Engineer: The target is the carrier domain of phthioceranic/hydroxyphthioceranic acid synthase from Mycobacterium bovis: DEWPARLRQLVAEQVSLILRRTVDPDRPLPEYGLDSLGALELRTRIETETGIRLAPKNVSATVRGLADHLYEQLAPDDAPAAALSSQ

The starting antibody Fv, numbered sequentially along each chain, is: VH: EVQLVESGGGLVKPGGSLRLSCAASGFPLNPGLMHWVRQAPGKGLEWVSSIVLTFGRSYYADSVKGRFTISRDNSGNSLFLQMNSLRVEDTAVYYCARLPSPRPSPDDRELNHNWGQGTLVTVSS VL: QSVLTQTPSASGTPGQRVTISCSGSRSILREMEVYWFQQFPGAAPQLLIYRDDKRLSGVPARFSGSKSDTSASLAISGLRSEDEAHYYCAATGSNLIRFVFGGGTKVTVL

Folding the sequences together gives this model.
Amino acid sequence: DEWPARLRQLVAEQVSLILRRTVDPDRPLPEYGLDSLGALELRTRIETETGIRLAPKNVSATVRGLADHLYEQLAPDDAPAAALSSQ
Amino acid sequence: EVQLVESGGGLVKPGGSLRLSCAASGFPLNPGLMHWVRQAPGKGLEWVSSIVLTFGRSYYADSVKGRFTISRDNSGNSLFLQMNSLRVEDTAVYYCARLPSPRPSPDDRELNHNWGQGTLVTVSS
Amino acid sequence: QSVLTQTPSASGTPGQRVTISCSGSRSILREMEVYWFQQFPGAAPQLLIYRDDKRLSGVPARFSGSKSDTSASLAISGLRSEDEAHYYCAATGSNLIRFVFGGGTKVTVL
């Protein structure tokens, strides 16, 4: 399944556009200087690129964490019904 | 200026197939989130299918899973619904829609929301 | 079978307040966002209320939404003849990918 890598690449690309550099996917984004305005811009870019909504509190501190969150939101149709209530 | 126009509805016998189209104008479908919703005559609304167009990731109601396929054309601005193994209970007006879909903004106060006029599918012997 | 249950009809005279209810399980209503649609005869539905209680731009202030753990409500204050329509609640997760609709409520203006 190539989905986790595709989402990680998408998130990394959007982060690189904001911070103007490549980042370690496991290092917290605030350590690179991402402040609250940058986090809002990142959320907006991700929503624009994916077509799905992110709640403000769901922006993760790392590229990997945010990509994992997006993967869970895009879960296949065979996910349990109780799990679908979380999104 | 935004418009969604469905076509391809008609009369079909049970077990048959039909392909619905939804032509979008005034906005690009991709990236985006699109839905099909149906309404049987005299009945309420039923969500049928959605697609996250950036990834081609599709989702279906249990009632149509395995029989219907949502897709897009690769070079145009159209959405499709392929309907196979049709049943009498699939008789409905079918709408394509932004039901809604996200319209990213700092305060999250707006959404994209648009419906087509619908196209009638009648499944009858 | 719908997981959201609406009363099938409601009525009032011009100027009255009409409330439409939409009942569902606590897990659905606590975890999901409620949306309200208006549909006039022969027309496609239109969105009125999003994320439980927020009006779309252009929707009159007399329309209001609210939600509790087990139900959602759409209220129409100052009922007008042009409010006669079917109203549907729907629930969805915050990503808007999957929706479930209630059965609809026909509002009649007497």

How does it sit?

Analyst: Heavy-chain CDR-H2 lies against target helix residues W3, R6, L7, L10, T50 and L74, while CDR-H3 covers the stretch from E47 to R53. Light-chain E33 and R98 form salt bridges with target R53 and D77. All structures and binding changes here are model predictions rather than observations.

Engineer: What does light-chain N95K in CDR-L3 do?

Analyst: It ranks far worse, so the starting design remains the baseline. The asparagine hydrogen-bonds to the backbone of target Q73; with lysine, no reliable pose emerges. A long, charged side chain may fit poorly there.

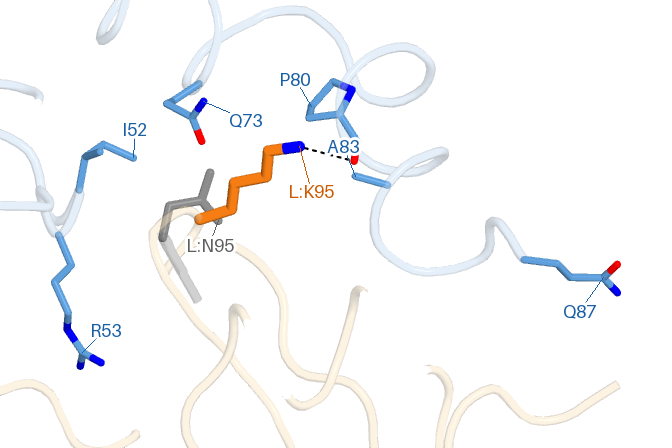
Light-chain N95K near target R53 and Q73, with the old side chain gray, the new one orange and target residues blue. Here and below, any dashes link polar atoms that lie close in one sampled model; the text follows the consensus of the predictions, so the two can differ.

Engineer: And heavy-chain T54V in CDR-H2?

Analyst: This candidate is a better predicted binder and becomes the baseline. Valine keeps threonine's contact with target T50, and its backbone gains a hydrogen bond to R6, although heavy-chain P104 leaves target T48. Swapping a hydroxyl for a methyl preserves the shape and probably suits the partly nonpolar surroundings.

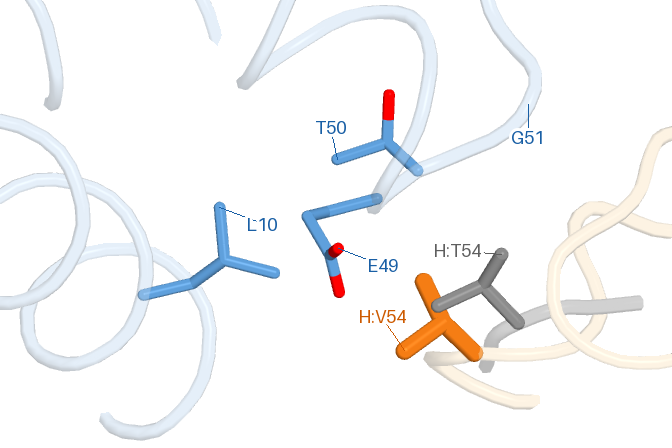
Heavy-chain T54V with target L10, E49 and T50.

Engineer: What about heavy-chain V54F at the same position?

Analyst: It is predicted to bind worse, so valine stays. The ring reaches target L10 and E49 as well as T50, but the bond to R6 disappears and heavy-chain F55 loses L10. The adjacent rings may compete for space.

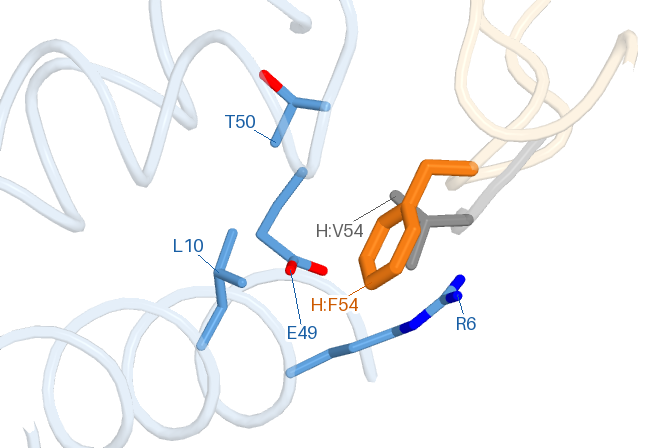
Heavy-chain V54F with target R6, L10, E49 and T50.

Engineer: How does heavy-chain F55W/S105R fare?

Analyst: It is a far poorer predicted binder and is dropped. In the baseline, heavy-chain F55 nestles among target W3, R6, L7, L10, T50 and L74, while CDR-H3's S105 grazes T44. The candidate has no dependable pose. Tryptophan could overfill its site, but the arginine could also be responsible.

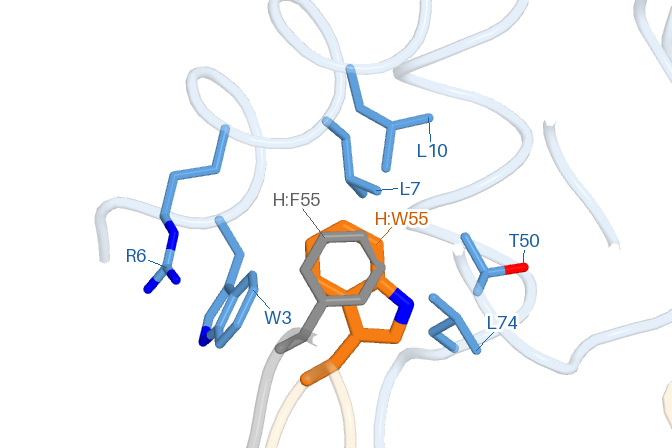
Heavy-chain F55W with target W3, L7, L10 and L74.

Engineer: And heavy-chain F55I alone?

Analyst: It ranks far better and is carried forward. Isoleucine touches only target W3, R6 and L7, and heavy-chain V54 loses its bond to R6 while Y59 packs less against target L74. However, heavy-chain G32 gains a backbone-to-backbone hydrogen bond with target E49, heavy-chain L33 meets target G51, and heavy-chain V52 meets target T50. The smaller hydrophobic residue seemingly lets the neighboring loops settle closer.

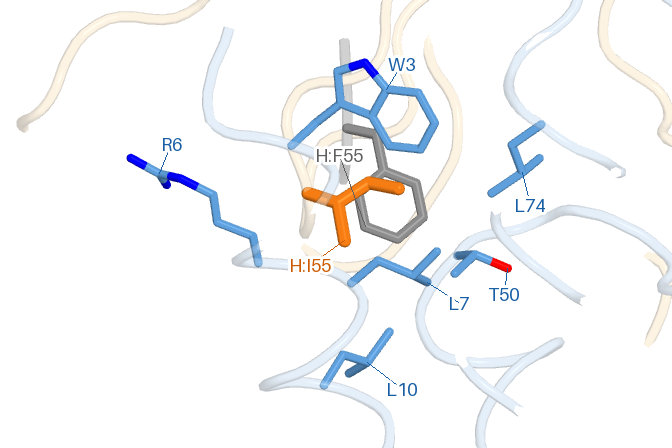
Heavy-chain F55I with target W3, R6, L7 and L10.

Engineer: What happens with light-chain L96F/R98L in CDR-L3?

Analyst: The pair is predicted to be tolerated, without gain, so the baseline holds. The old residues here only brush target G51 and A79; the phenylalanine lies against R53 and the leucine against A79 and A81. Meanwhile, heavy-chain I55 trades target W3 for L10, and CDR-H3 loses contact with G51 and T44. Gains and losses may cancel.

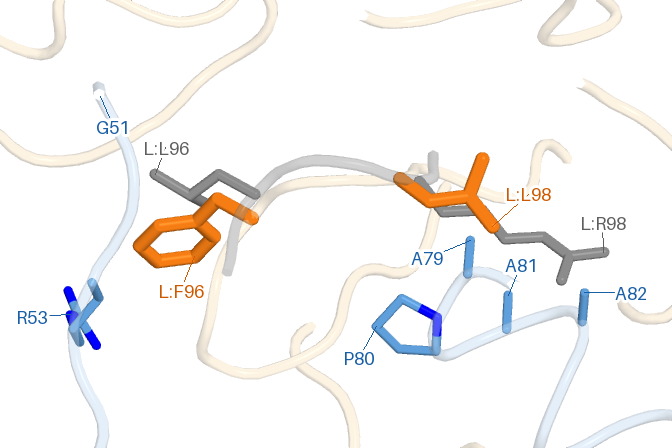
Light-chain L96F/R98L with target R53, A79 and A81.

Engineer: Does heavy-chain E110F in CDR-H3 change anything?

Analyst: It ranks about the same and is not kept. Neither glutamate nor phenylalanine touches the target consistently, which probably explains why such different chemistry matters so little.

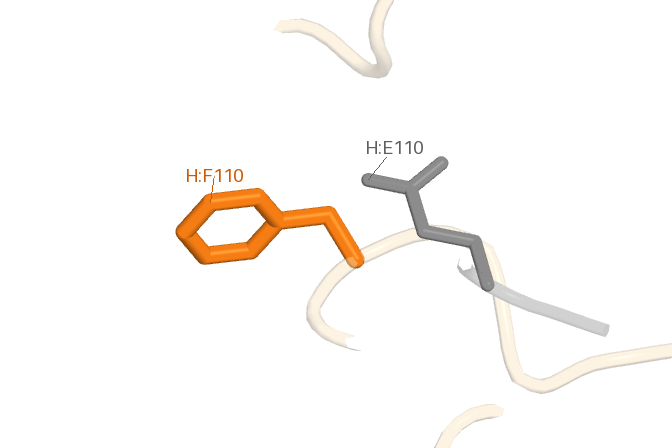
Heavy-chain E110F, with the old binder laid onto the new pose and no target residue close enough to draw.

Engineer: What about heavy-chain Y59L in CDR-H2?

Analyst: Predicted binding is essentially unchanged, and tyrosine stays. Leucine gives up the hydrogen bond to target L74's backbone and rests against D77, which loses its salt bridge to heavy-chain R57. Nearby packing rearranges, including a new contact between that arginine and target A75, and may compensate.

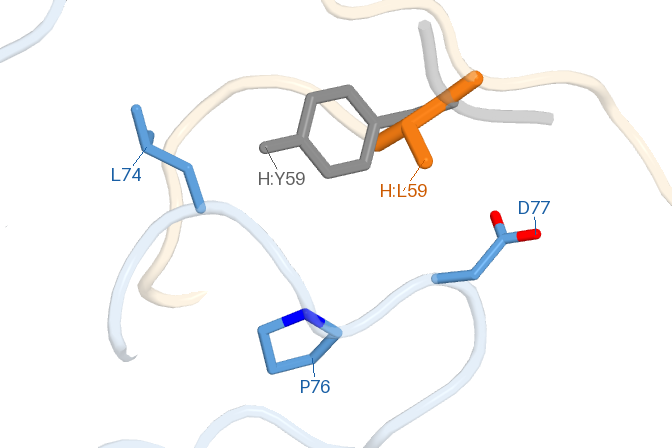
Heavy-chain Y59L with target L74, P76 and D77.

Engineer: How about heavy-chain I55L with light-chain S27N?

Analyst: This candidate ranks level with the baseline, which stands. Leucine retains target R6 and L7 but not W3, and light-chain position 27 in CDR-L1 has no lasting contact either way. Heavy-chain P102 gains target E47 as heavy-chain V54 loses target L10. A similarly sized aliphatic residue seems acceptable at 55.

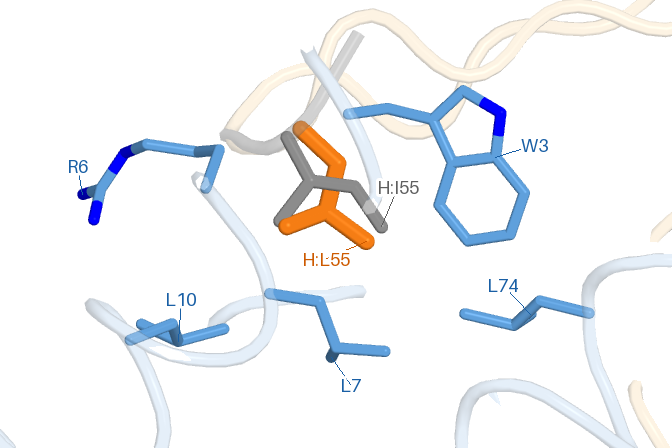
Heavy-chain I55L with target W3, R6 and L7.

Engineer: And heavy-chain L33A in CDR-H1?

Analyst: That is predicted to destabilize the complex, so leucine remains. Leucine covers target G51, whereas alanine only skims T50. Glycine leaves its backbone exposed, and alanine is probably too short to reach it. Heavy-chain R103 also comes near target R43, a potentially repulsive pairing.

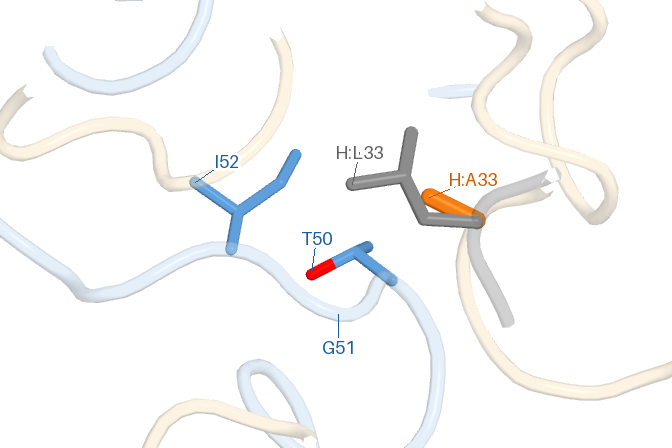
Heavy-chain L33A with target T50, G51 and I52.

Engineer: What does heavy-chain R103Y in CDR-H3 do?

Analyst: It is neither a better nor a poorer predicted binder, and is not adopted. Tyrosine lies against target T44 and E47 as arginine does, with a hydrogen bond replacing the salt bridge to E47. Positive charge appears dispensable here.

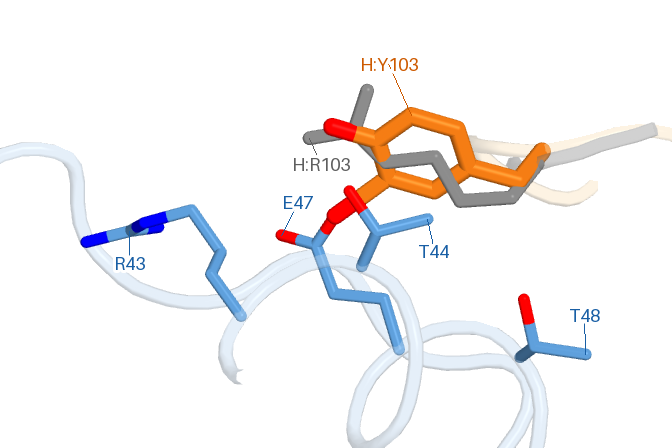
Heavy-chain R103Y with target R43, T44 and E47.

Engineer: And heavy-chain R57W in CDR-H2?

Analyst: It is predicted to be severely damaging, and the baseline stands. Arginine lies against target W3, hydrogen-bonds to the L74 and A75 backbone, and pairs with D77. Tryptophan contacts W3, L7, Y71 and L74 but loses those polar links. The pose shifts, and heavy-chain I55 leaves target W3 and L7. The ring probably intrudes on isoleucine's patch.

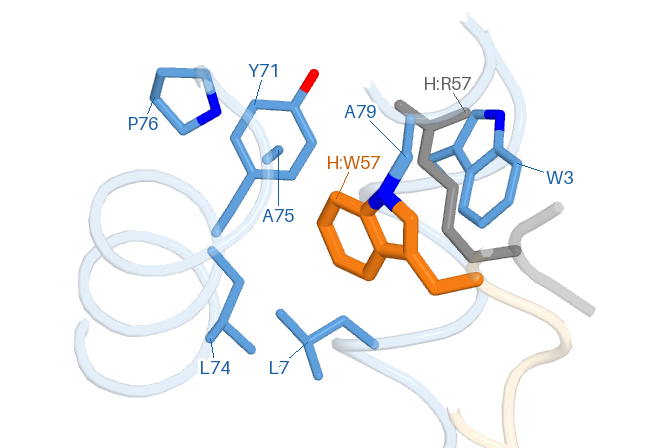
Heavy-chain R57W with target W3, L7, Y71 and L74.

Engineer: What about heavy-chain V52Q with light-chain I28M?

Analyst: Together they rank far worse and are discarded. Heavy-chain V52 in CDR-H2 normally contacts target T50 and I52, and light-chain I28 in CDR-L1 contacts target L84. The candidate's pose is too uncertain to interpret. Burying a polar amide could be costly, but neither mutation is isolated.

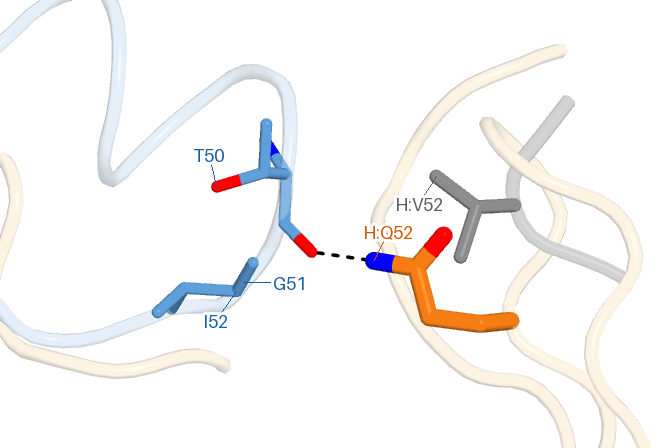
Heavy-chain V52Q with target T50, G51 and I52.

Engineer: How does heavy-chain R103K compare?

Analyst: It is predicted to be neutral, so arginine stays. Lysine keeps the charge but makes no persistent contact, giving up target T44 and E47, while heavy-chain D62 approaches the similarly charged target D78. As with tyrosine, the salt bridge seems to contribute little.

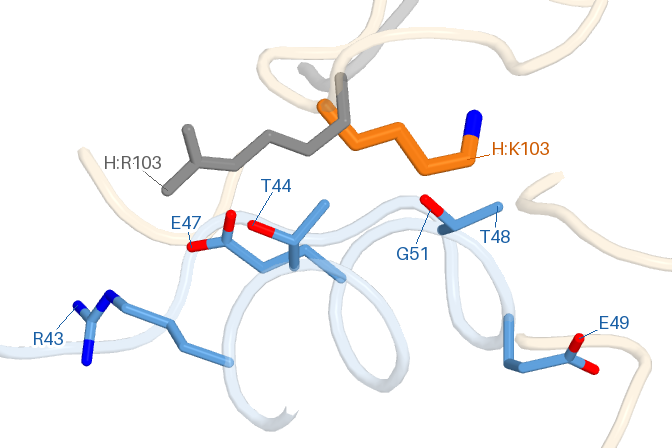
Heavy-chain R103K with target T44 and E47.

Engineer: And heavy-chain R57E/R103L?

Analyst: This candidate is predicted to bind far worse and is set aside. Glutamate contacts and hydrogen-bonds to target W3, but loses arginine's links to L74, A75 and D77. Leucine loses target T44 and E47. Since lysine at 103 sheds those same contacts harmlessly, I suspect the charge reversal near D77, though the pair cannot prove it.

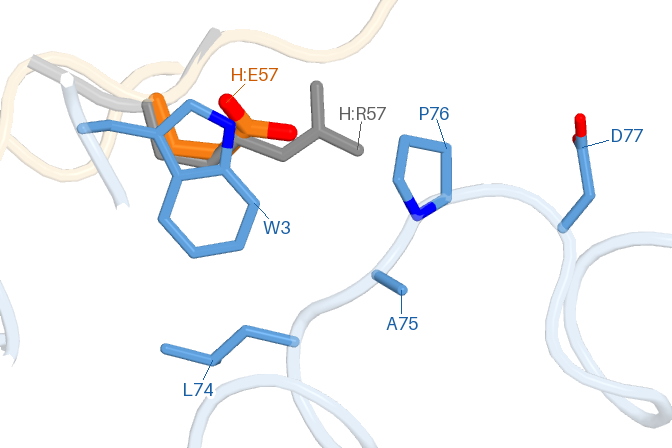
Heavy-chain R57E with target W3, L74, A75 and D77.

Engineer: What does heavy-chain V52I/I55F give?

Analyst: A poorer predicted binder, leaving the baseline unchanged. The new isoleucine adds target L74 to valine's contacts, and phenylalanine regains L10, T50 and L74. Yet heavy-chain G32 loses its backbone bond to target E49. That bond appeared when the ring was removed earlier, so phenylalanine is the likelier cause.

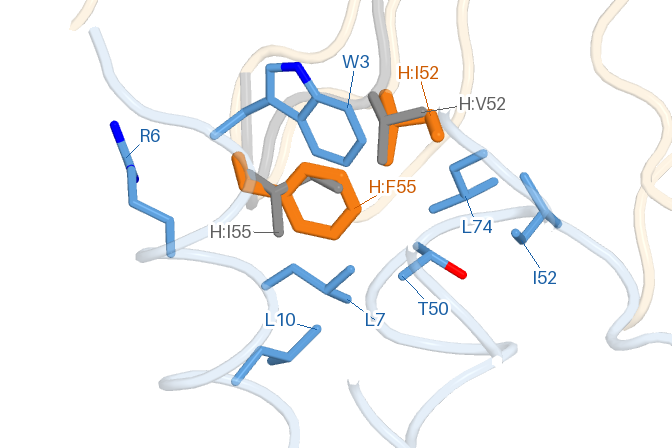
Heavy-chain V52I/I55F with target L10, T50, I52 and L74.

Engineer: And heavy-chain P31S/V52I?

Analyst: It is predicted to bind better and becomes the baseline. Serine in CDR-H1 contacts target E49 as proline does. Isoleucine keeps target T50 and I52 and extends to L74, while heavy-chain R103 leaves target T44. Fuller hydrophobic packing or a more flexible loop could help, but the credit belongs to the pair.

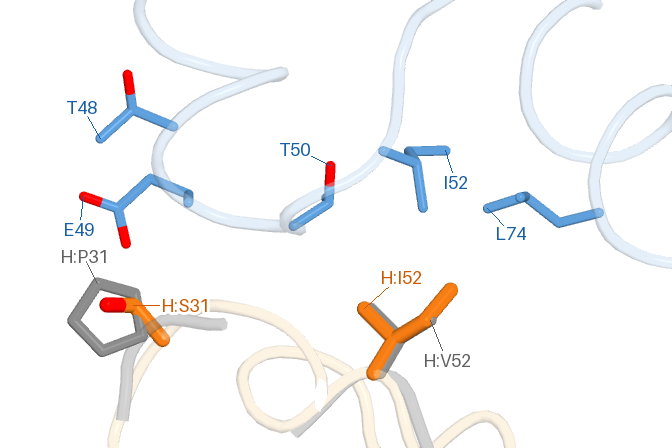
Heavy-chain P31S/V52I with target E49, T50, I52 and L74.

Engineer: What about heavy-chain S31Y with light-chain R98Y?

Analyst: It ranks about the same and is not retained. The heavy-chain tyrosine keeps serine's contact with target E49. The light-chain tyrosine loses arginine's hydrogen bond, now to target D77's backbone, and just brushes A81. Both positions appear permissive.

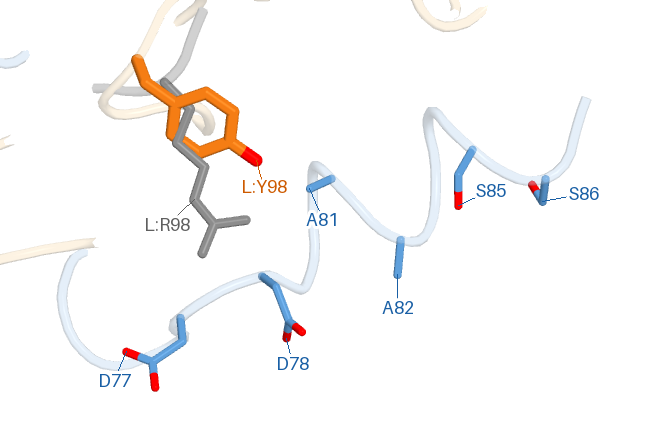
Light-chain R98Y with target D77, D78 and A81.

Engineer: Which design is best overall?

Analyst: The one carrying heavy-chain P31S/V52I/T54V/F55I and the original light chain. It is a far better predicted binder than the start, with a confidently modelled interface: VH: EVQLVESGGGLVKPGGSLRLSCAASGFPLNSGLMHWVRQAPGKGLEWVSSIILVIGRSYYADSVKGRFTISRDNSGNSLFLQMNSLRVEDTAVYYCARLPSPRPSPDDRELNHNWGQGTLVTVSS VL: QSVLTQTPSASGTPGQRVTISCSGSRSILREMEVYWFQQFPGAAPQLLIYRDDKRLSGVPARFSGSKSDTSASLAISGLRSEDEAHYYCAATGSNLIRFVFGGGTKVTVL

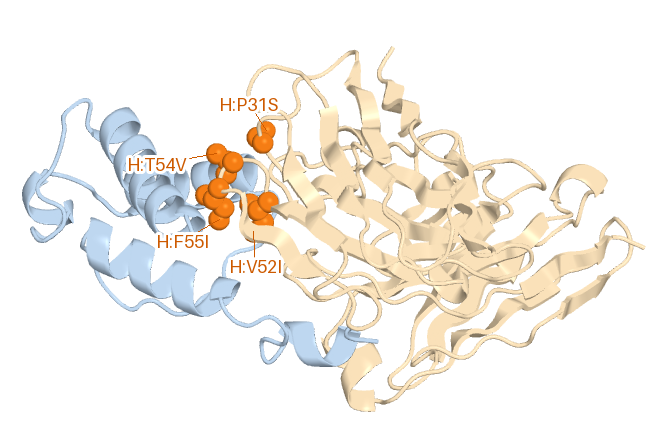
The final complex, with the target pale blue, the binder pale orange and side chains that differ from the start as orange spheres.

Engineer: So what does this target want from a binder?

Analyst: The predictions favor compact aliphatic side chains in heavy-chain CDR-H2: valine at 54 against target L10, E49 and T50, and isoleucine or leucine at 55 against target R6 and L7. Position 52 takes valine or isoleucine against target T50 and I52, with isoleucine favored alongside serine at 31.

They also favor heavy-chain L33 covering target G51, heavy-chain G32 close enough to bond with target E49's backbone, and heavy-chain R57 linking target L74, A75 and D77. Light-chain E33 still pairs with target R53, though no candidate tests it. Heavy-chain 31, 59, 103 and 110 and light-chain 98 seem to allow more variety.

They argue against aromatic rings at heavy-chain 54, 55 and 57, alanine at heavy-chain 33 and lysine at light-chain 95. Glutamine at heavy-chain 52 and glutamate at 57 are suspect, on paired evidence only. On this surface, a side chain that touches more of the target can still rank worse, apparently because it disturbs its neighbors' fit.